Q: What is the target?

A: It is an FeS cluster biogenesis domain-containing protein from Clostridiaceae, or possibly one domain of it. The site spans several strands and adjoining loops, mixing exposed aromatic and aliphatic side chains with polar and acidic ones.

Q: The target sequence is: MNIQIDEKVKNFLKKKEKETLTVELQVSDSCCIPASLPHVVMEQPKEPEKYDQFDVEGFTVYVYKGAVVKNALRLVLNNYILFKEIEVEGIQIL

The starting binder, a nanobody, is: DVQLVESGGGLVQPGGSLRLSCAASESIAGIRFLAWYRQGPGEQRELVAVINLGGTGFYADSVKGRFTISRDNAKNMVYLLMSNLRPEDTAVYYCNRLNAGPWGQGTQVTVSS

The predicted pose of the binder on its target:
């Protein structure tokens, strides 16, 4: 799997003293709303057996086994008015 | 579309507390960012607090340390706990998805001695 971590994300992780990224899929309870959204947290997963583990440039990246990666999985830092959030690109939701 | 209805506003003295509630018509479990906004008399609506999918809250500098946003996905509720209220917190408060419209009626908070 091709995993890319933007420099801004690496710097953000270093500032937060974190070494781990977990790419989850959050599931809506409603059948008629978009089913799953990728969500990134800076913690180890509670159920590690549901994730594939990768070592990328000294960071540990867990990716949910159900995630379909189209080309490459890219971790980006997005700026919102009040906060910054690590997000992921390249996951196709079925 | 998810409908969000605000409640819990009222008249309160400076230094007091209120908890605002926001009831959603559908599941909020998949909504990435939920937010509280406020609009004071003659002012533009401003973002007050945001909560992400993981339950982490983010706040405007004017309310940091005094306001707490929370979400209860099981009850489809968003809350804003306001403490140490000041007269400048007087506004109509709105709940919505971040950067979304349309807006509900809001709930009036008035802080006055």
């Amino acid at each position: 799997m091709n995993i890319q971590i933007d420099e801004k994300v690496k710097n953000f992780l270093k500032k937060k003293e974190k070494e781990t990224l977990t790419v989850e899929l959050q599931v809506s309870d409603s059948c008629c709303i978009p089913a799953s959204l990728p969500h990134v947290v800076m913690e180890q997963p509670k159920e590690p057996e549901k994730y594939d583990q990768f070592d990328v440039e000294g960071f540990t990246v867990y990716v949910y086994k159900g995630a379909v990666v189209k080309n490459a999985l890219r971790l980006v830092l997005n700026n919102y008015i009040l906060f910054k959030e690590i997000e992921v690109e390249g996951i196709q939701i079925l | 579309d998810v409908q969000l209805v605000e409640s819990g506003g009222g008249l309160v003295q400076p230094g007091g507390s209120l908890r605002l509630s926001c009831a959603a018509s559908e599941s909020i479990a998949g909504i990435r960012f939920l937010a509280w906004y406020r609009q004071g008399p003659g002012e533009q609506r401003e973002l007050v607090a945001v909560i992400n999918l993981g339950g982490t809250g983010f706040y405007a500098d004017s309310v940091k340390g005094r306001f707490t946003i929370s979400r209860d996905n099981a009850k489809n509720m968003v809350y804003l706990l306001m403490s140490n209220l000041r007269p400048e917190d007087t506004a109509v408060y709105y709940c919505n998805r971040l950067n979304a419209g349309p807006w509900g009626q809001g709930t009036q908070v008035t802080v006055s001695s």

Numbering runs sequentially along each chain, with no antibody scheme. How do the two meet?

A: All structures and binding changes here are computed, not measured in a lab. The binder's Phe33, Val50, Phe58 and Leu98 gather around target Phe83, with Phe33 and Leu98 also reaching target Tyr80, and Phe33 reaching target Glu85. Framework Leu47 rests against target Ile81 and Leu82, and binder Leu53 against target His39. Binder Arg32 hydrogen-bonds to the backbone of target Pro38, and binder Asn52 to target Glu85.

Q: Each variant mutates the parent sequence, meaning the best binder so far. Does G54L with F58Y, N99Y and A100G give the target a stronger partner?

A: No, a weaker one is predicted. In the parent sequence, Phe58 lies against target Phe83, Gly54 grazes target His39, and the CDR3 residues Asn99 and Ala100 make no consistent contact. The variant cannot be placed reliably, so its contacts are unknown and no single mutation can be blamed.

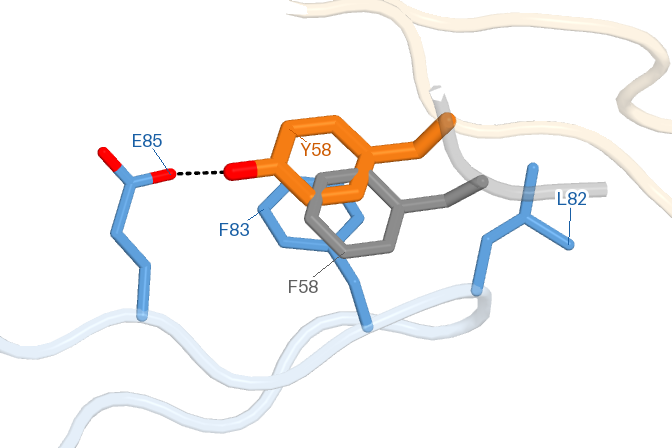
F58Y is shown near target Leu82, Phe83 and Glu85, with the old side chain gray, the new one orange and target residues blue. Throughout, dashed lines are the polar contacts of just the one model drawn; the text follows the consensus of the predictions, so the two can differ.

Q: Does the F58L, Y59F variant bind less or more avidly than the parent sequence?

A: Less avidly, by the prediction. Both positions are in CDR2, where Phe58 meets target Phe83 and Tyr59 only brushes target Leu82. No dependable arrangement emerges. Leucine keeps position 58 hydrophobic but gives up the flat ring, which may matter, although Tyr59 loses its hydroxyl at the same time.

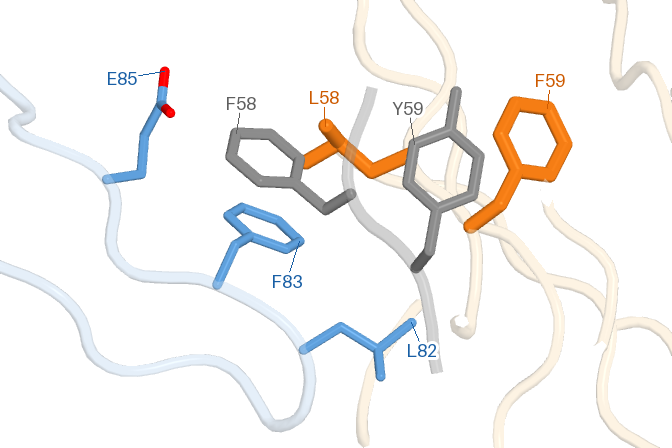
F58L and Y59F are shown near target Leu82, Phe83 and Glu85.

Q: What is the expected affinity change for F58G alone?

A: A decrease, and the binder's placement is uncertain. Glycine removes the whole side chain that lies against target Phe83 and makes the backbone more flexible. This single mutation suggests that the ring helps anchor the binder.

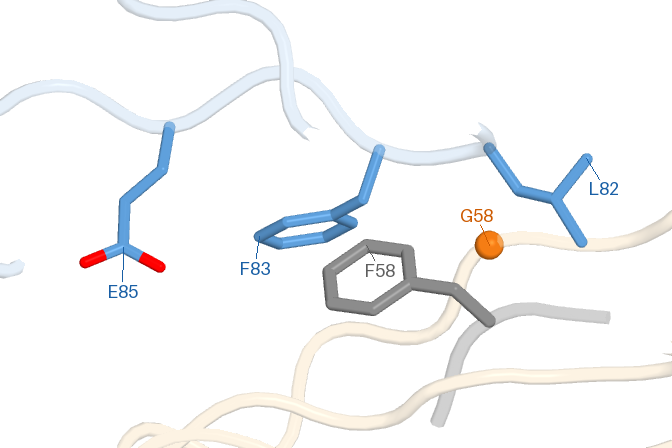
F58G is shown near target Leu82, Phe83 and Glu85.

Q: Does L53H make a stronger partner?

A: No, the prediction is a weaker one. Leu53 in CDR2 presents a nonpolar surface to target His39, and with histidine there is no credible model of the complex. A rigid, more polar ring may fit that spot less well.

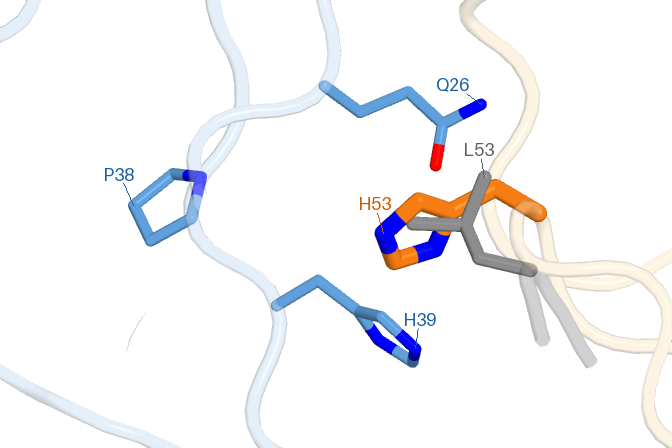
L53H is shown near target Gln26, Pro38 and His39.

Q: Is binding less or more avid with F33H and V50P?

A: Far more avid, as modelled, and this variant becomes the parent sequence. His33 in CDR1 keeps phenylalanine's contacts with target Tyr80, Phe83 and Glu85, and adds a hydrogen bond to Glu85. Pro50 in CDR2 touches target Leu82 as well as the Phe83 that valine reaches. Histidine plausibly suits a border between aromatic and acidic residues, while proline offers a compact nonpolar ring, but their contributions cannot be separated.

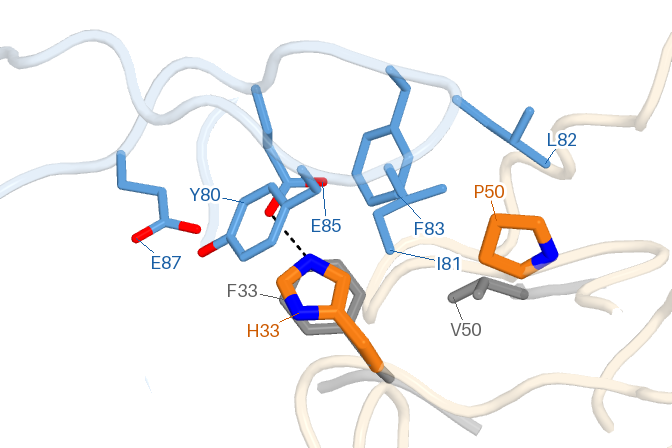
F33H and V50P are shown near target Tyr80, Ile81, Leu82, Phe83, Glu85 and Glu87.

Q: What affinity change is expected from A29S, L53E, G54K and L98F?

A: A large decrease. In the parent sequence, Leu53 now touches target Gln26, Leu37 and His39, and the backbone of Gly54 hydrogen-bonds to that histidine. Binder Leu98 sits against target Tyr80 and Phe83, while Ala29 skims target Gln26. The variant finds no reliable position. Two new charges in CDR2 or extra bulk in CDR3 could each be responsible.

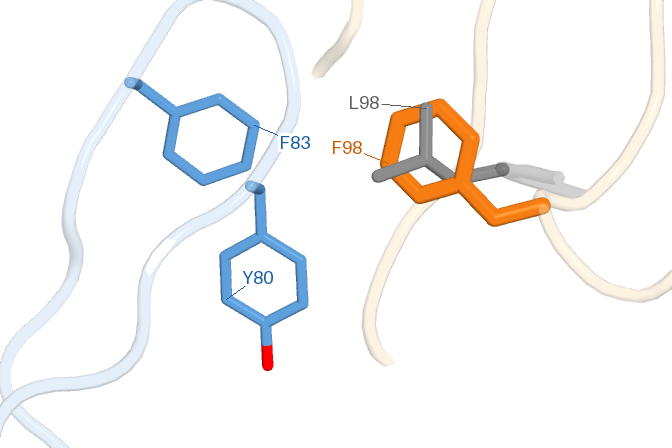
L98F is shown near target Tyr80 and Phe83, with the variant laid onto the earlier design's pose.

Q: Do R32H, G54D, F58W and Y59I give the target a stronger partner?

A: No, a much weaker one is predicted, with no trustworthy placement. The mutations replace the binder residues that hydrogen-bond to target Pro38 and His39, enlarge the ring beside target Phe83, and alter a marginal contact with target Leu82. With so much disturbed, the cause stays open.

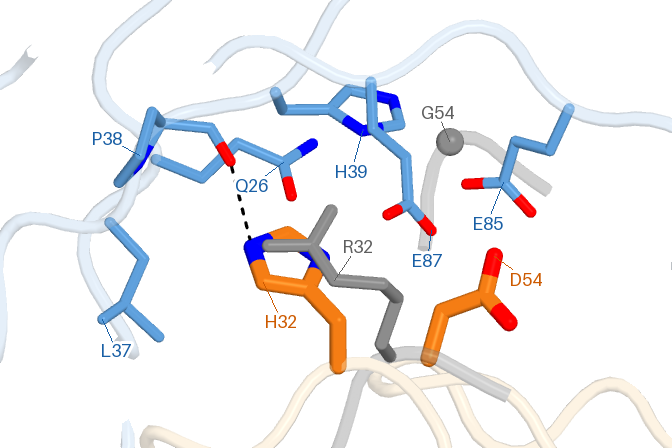
R32H and G54D are shown near target Gln26, Leu37, Pro38, His39, Glu85 and Glu87.

Q: Does the H33R variant bind less or more avidly?

A: Far less avidly, according to the prediction. Arginine could in principle pair with target Glu85, yet the complex cannot be modelled with confidence. His33 both bonds to that glutamate and nestles against target Tyr80 and Phe83, so a long, charged chain is probably a poor substitute for its compact ring.

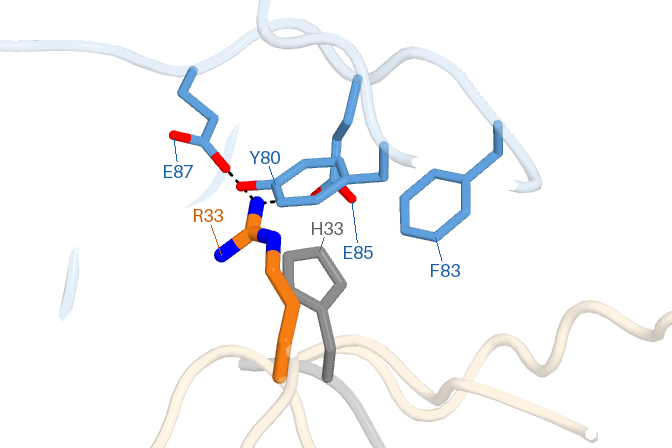
H33R is shown near target Tyr80, Phe83, Glu85 and Glu87.

Q: What is the expected affinity change for S27I, P50M, L53M and L98V?

A: A large decrease. Binder Ser27 only grazes target Ser28 and Ile33, but Pro50 and Leu98 flank target Phe83, and Leu53 meets target Gln26, Leu37 and His39. The variant's contacts cannot be resolved. Every replacement is hydrophobic, which suggests that shape matters as well as nonpolar character.

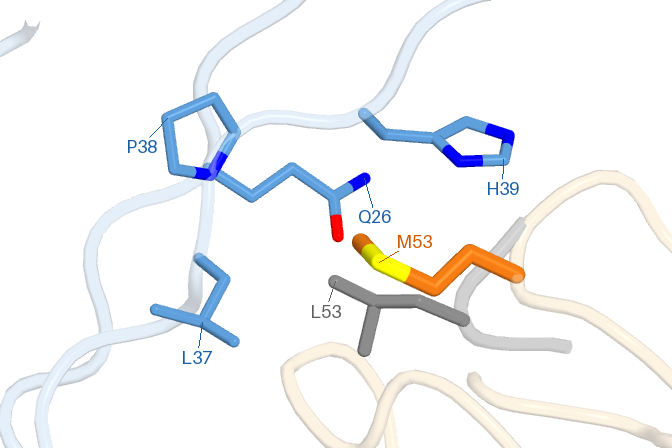
L53M is shown near target Gln26, Leu37, Pro38 and His39.

Q: Is the variant with S27A, G30D, R32N and Y59E a stronger partner?

A: No, it is computed to be much weaker. Asn32 lacks arginine's hydrogen bond to the backbone of target Pro38 and only brushes target Leu37, Glu85 and Glu87. Binder His33 also stops resting against Glu85. Ala27 makes no lasting contact, while Asp30 and Glu59 remain at the margins of target Leu37 and Leu82, respectively. The lost bond is a plausible cause, as is making the binder more negative near an acidic surface.

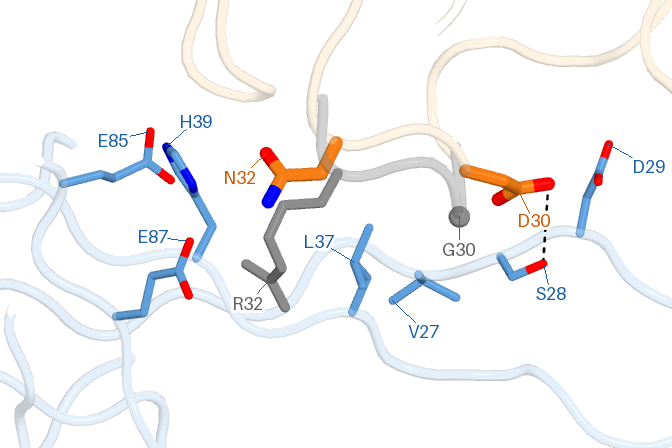
R32N and G30D are shown near target Val27, Ser28, Asp29, Leu37, His39, Glu85 and Glu87.

Q: Is binding less or more avid with H33F, G54L, F58Y and N99Y?

A: Far less avid in the prediction, and the binder has no well-defined position. Phenylalanine cannot make the side-chain hydrogen bond from His33 to target Glu85, which may contribute. However, the other mutations alter residues beside target His39, Phe83 and Ile81, and all three also appear in the first variant, so this does not isolate position 33.

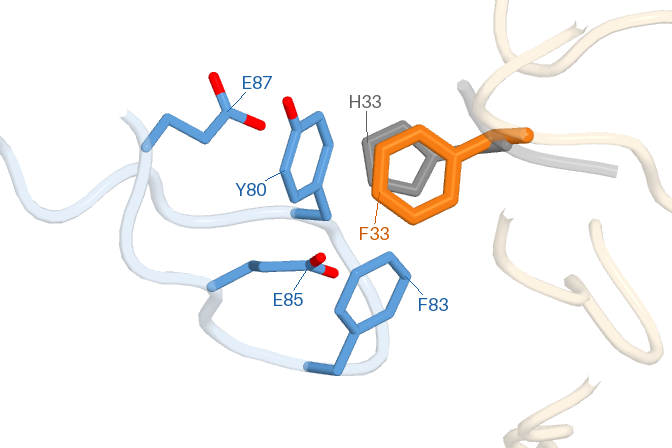
H33F is shown near target Tyr80, Phe83, Glu85 and Glu87.

Q: What affinity change is expected for G30L?

A: An increase, so Leu30 is carried into the parent sequence. Gly30 in CDR1 hardly reaches target Leu37, whereas leucine settles against target Gln26, Val27, Ser28, Ala35 and Ser36. The gain belongs to this one mutation, and probably comes from covering surface that glycine leaves open.

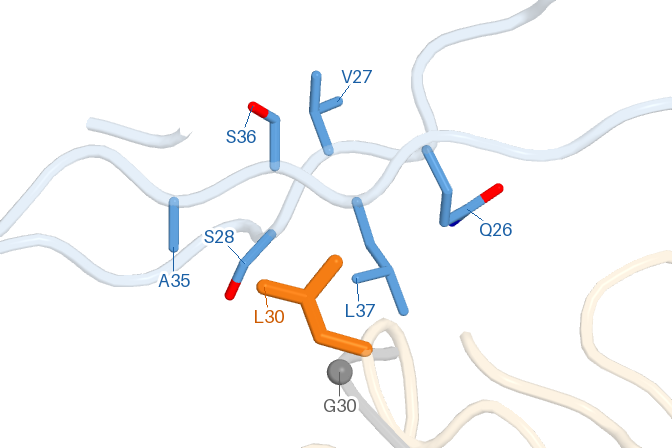
G30L is shown near target Gln26, Val27, Ser28, Ala35, Ser36 and Leu37.

Q: Does L30G with F58Y make a stronger partner?

A: No, a weaker one is predicted. Gly30 gives up leucine's contacts and again just skims target Leu37, which could account for the decline. Tyr58 lies against target Phe83 as phenylalanine does, so tyrosine can be accommodated, though its own effect is unclear.

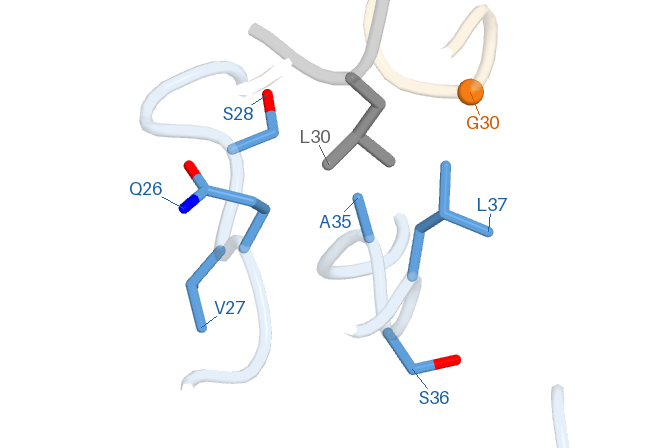
L30G is shown near target Gln26, Val27, Ser28, Ala35, Ser36 and Leu37.

Q: Does the A29N, G54S, T56I, A100G variant bind less or more avidly?

A: More avidly, as modelled, and all four mutations join the parent sequence. Where Ala29 only grazes the target, Asn29 hydrogen-bonds through its own backbone to target Gln26, bonds to the backbone of target Val27, and touches target Asp29. Binder Ser27 gains a hydrogen bond to that aspartate. Ser54 bonds to target His39, as the glycine backbone does in the parent, while binder Leu53 loses target Leu37. Positions 56 and 100 make no consistent contact before or after. The CDR1 polar network is an attractive explanation, but no mutation is tested alone.

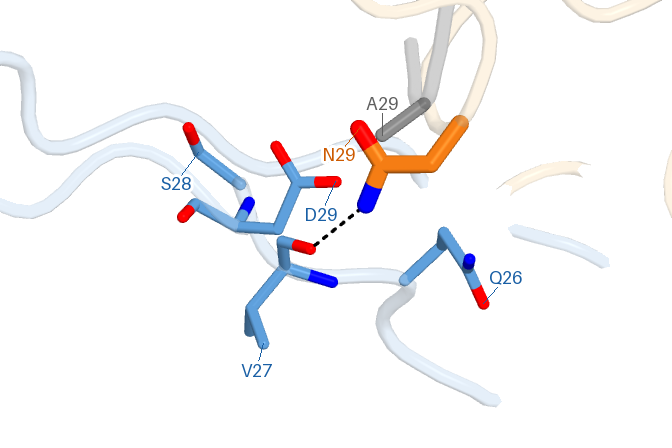
A29N is shown near target Gln26, Val27, Ser28 and Asp29.

Q: What is the expected affinity change for L30I?

A: None to speak of, so Leu30 stays. Isoleucine keeps target Gln26 and Ser28 but trades Val27 and Ala35 for Leu37. Binder Asn29 gains contact with target Ser28 and loses its backbone bond to target Gln26. These exchanges seem to balance, suggesting that either branched side chain fills the space adequately.

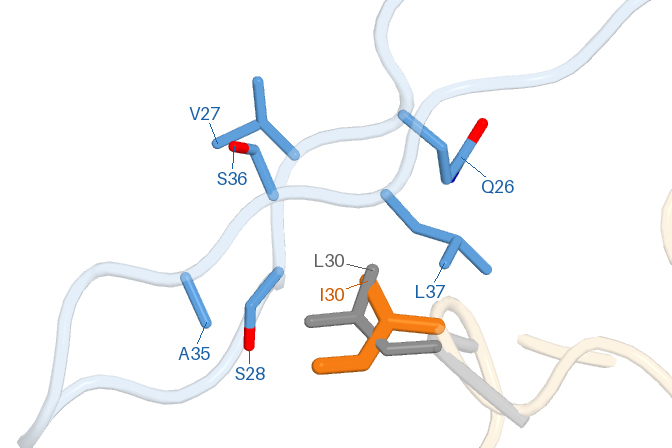
L30I is shown near target Gln26, Val27, Ser28, Ala35, Ser36 and Leu37.

Q: Does L53N give the target a stronger partner?

A: No, a much weaker one is predicted. Leu53 rests against target Gln26 and His39, whereas asparagine only brushes target Gln26 and Leu37. Although binder Leu30 gains target Leu37, the hydrogen bonds from binder Ser27 to target Asp29 and from the binder Asn29 backbone to target Gln26 disappear. Leucine's nonpolar bulk may therefore also help hold CDR1 in place.

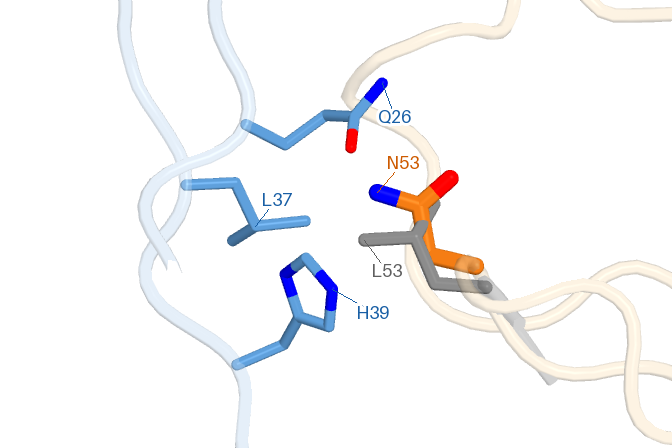
L53N is shown near target Gln26, Leu37 and His39.

Q: Which design is best overall?

A: The one carrying A29N, G30L, F33H, V50P, G54S, T56I and A100G. Its interface is modelled with confidence, and its predicted binding is far better than the starting binder's.

Its sequence is: DVQLVESGGGLVQPGGSLRLSCAASESINLIRHLAWYRQGPGEQRELVAPINLSGIGFYADSVKGRFTISRDNAKNMVYLLMSNLRPEDTAVYYCNRLNGGPWGQGTQVTVSS

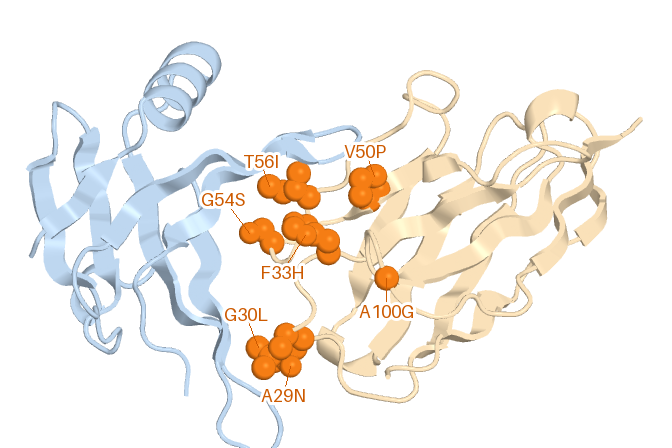
The final complex is shown with the target pale blue, the binder pale orange and side chains that differ from the start as orange spheres.

Q: What does this target want from a binder?

A: The predictions favor close-fitting cover over target Tyr80 through Phe83, supplied by binder Leu47, Pro50, Leu98 and an aromatic ring at 58. Binder His33 joins that cluster and, with Asn52, hydrogen-bonds to target Glu85. Toward target Gln26, they favor leucine at binder position 53 and leucine or isoleucine at 30. Polar links complete the interface: binder Ser27 and Asn29 to the target's Gln26 to Asp29 stretch, Arg32 to the target's Pro38 backbone, and Ser54 to target His39, though their separate worth is untested.

They disfavor glycine at binder positions 30 and 58, arginine at 33, and histidine or asparagine at 53. Variants that add acidic residues or reshape several core contacts together also fare poorly in the predictions, although the individual causes remain uncertain.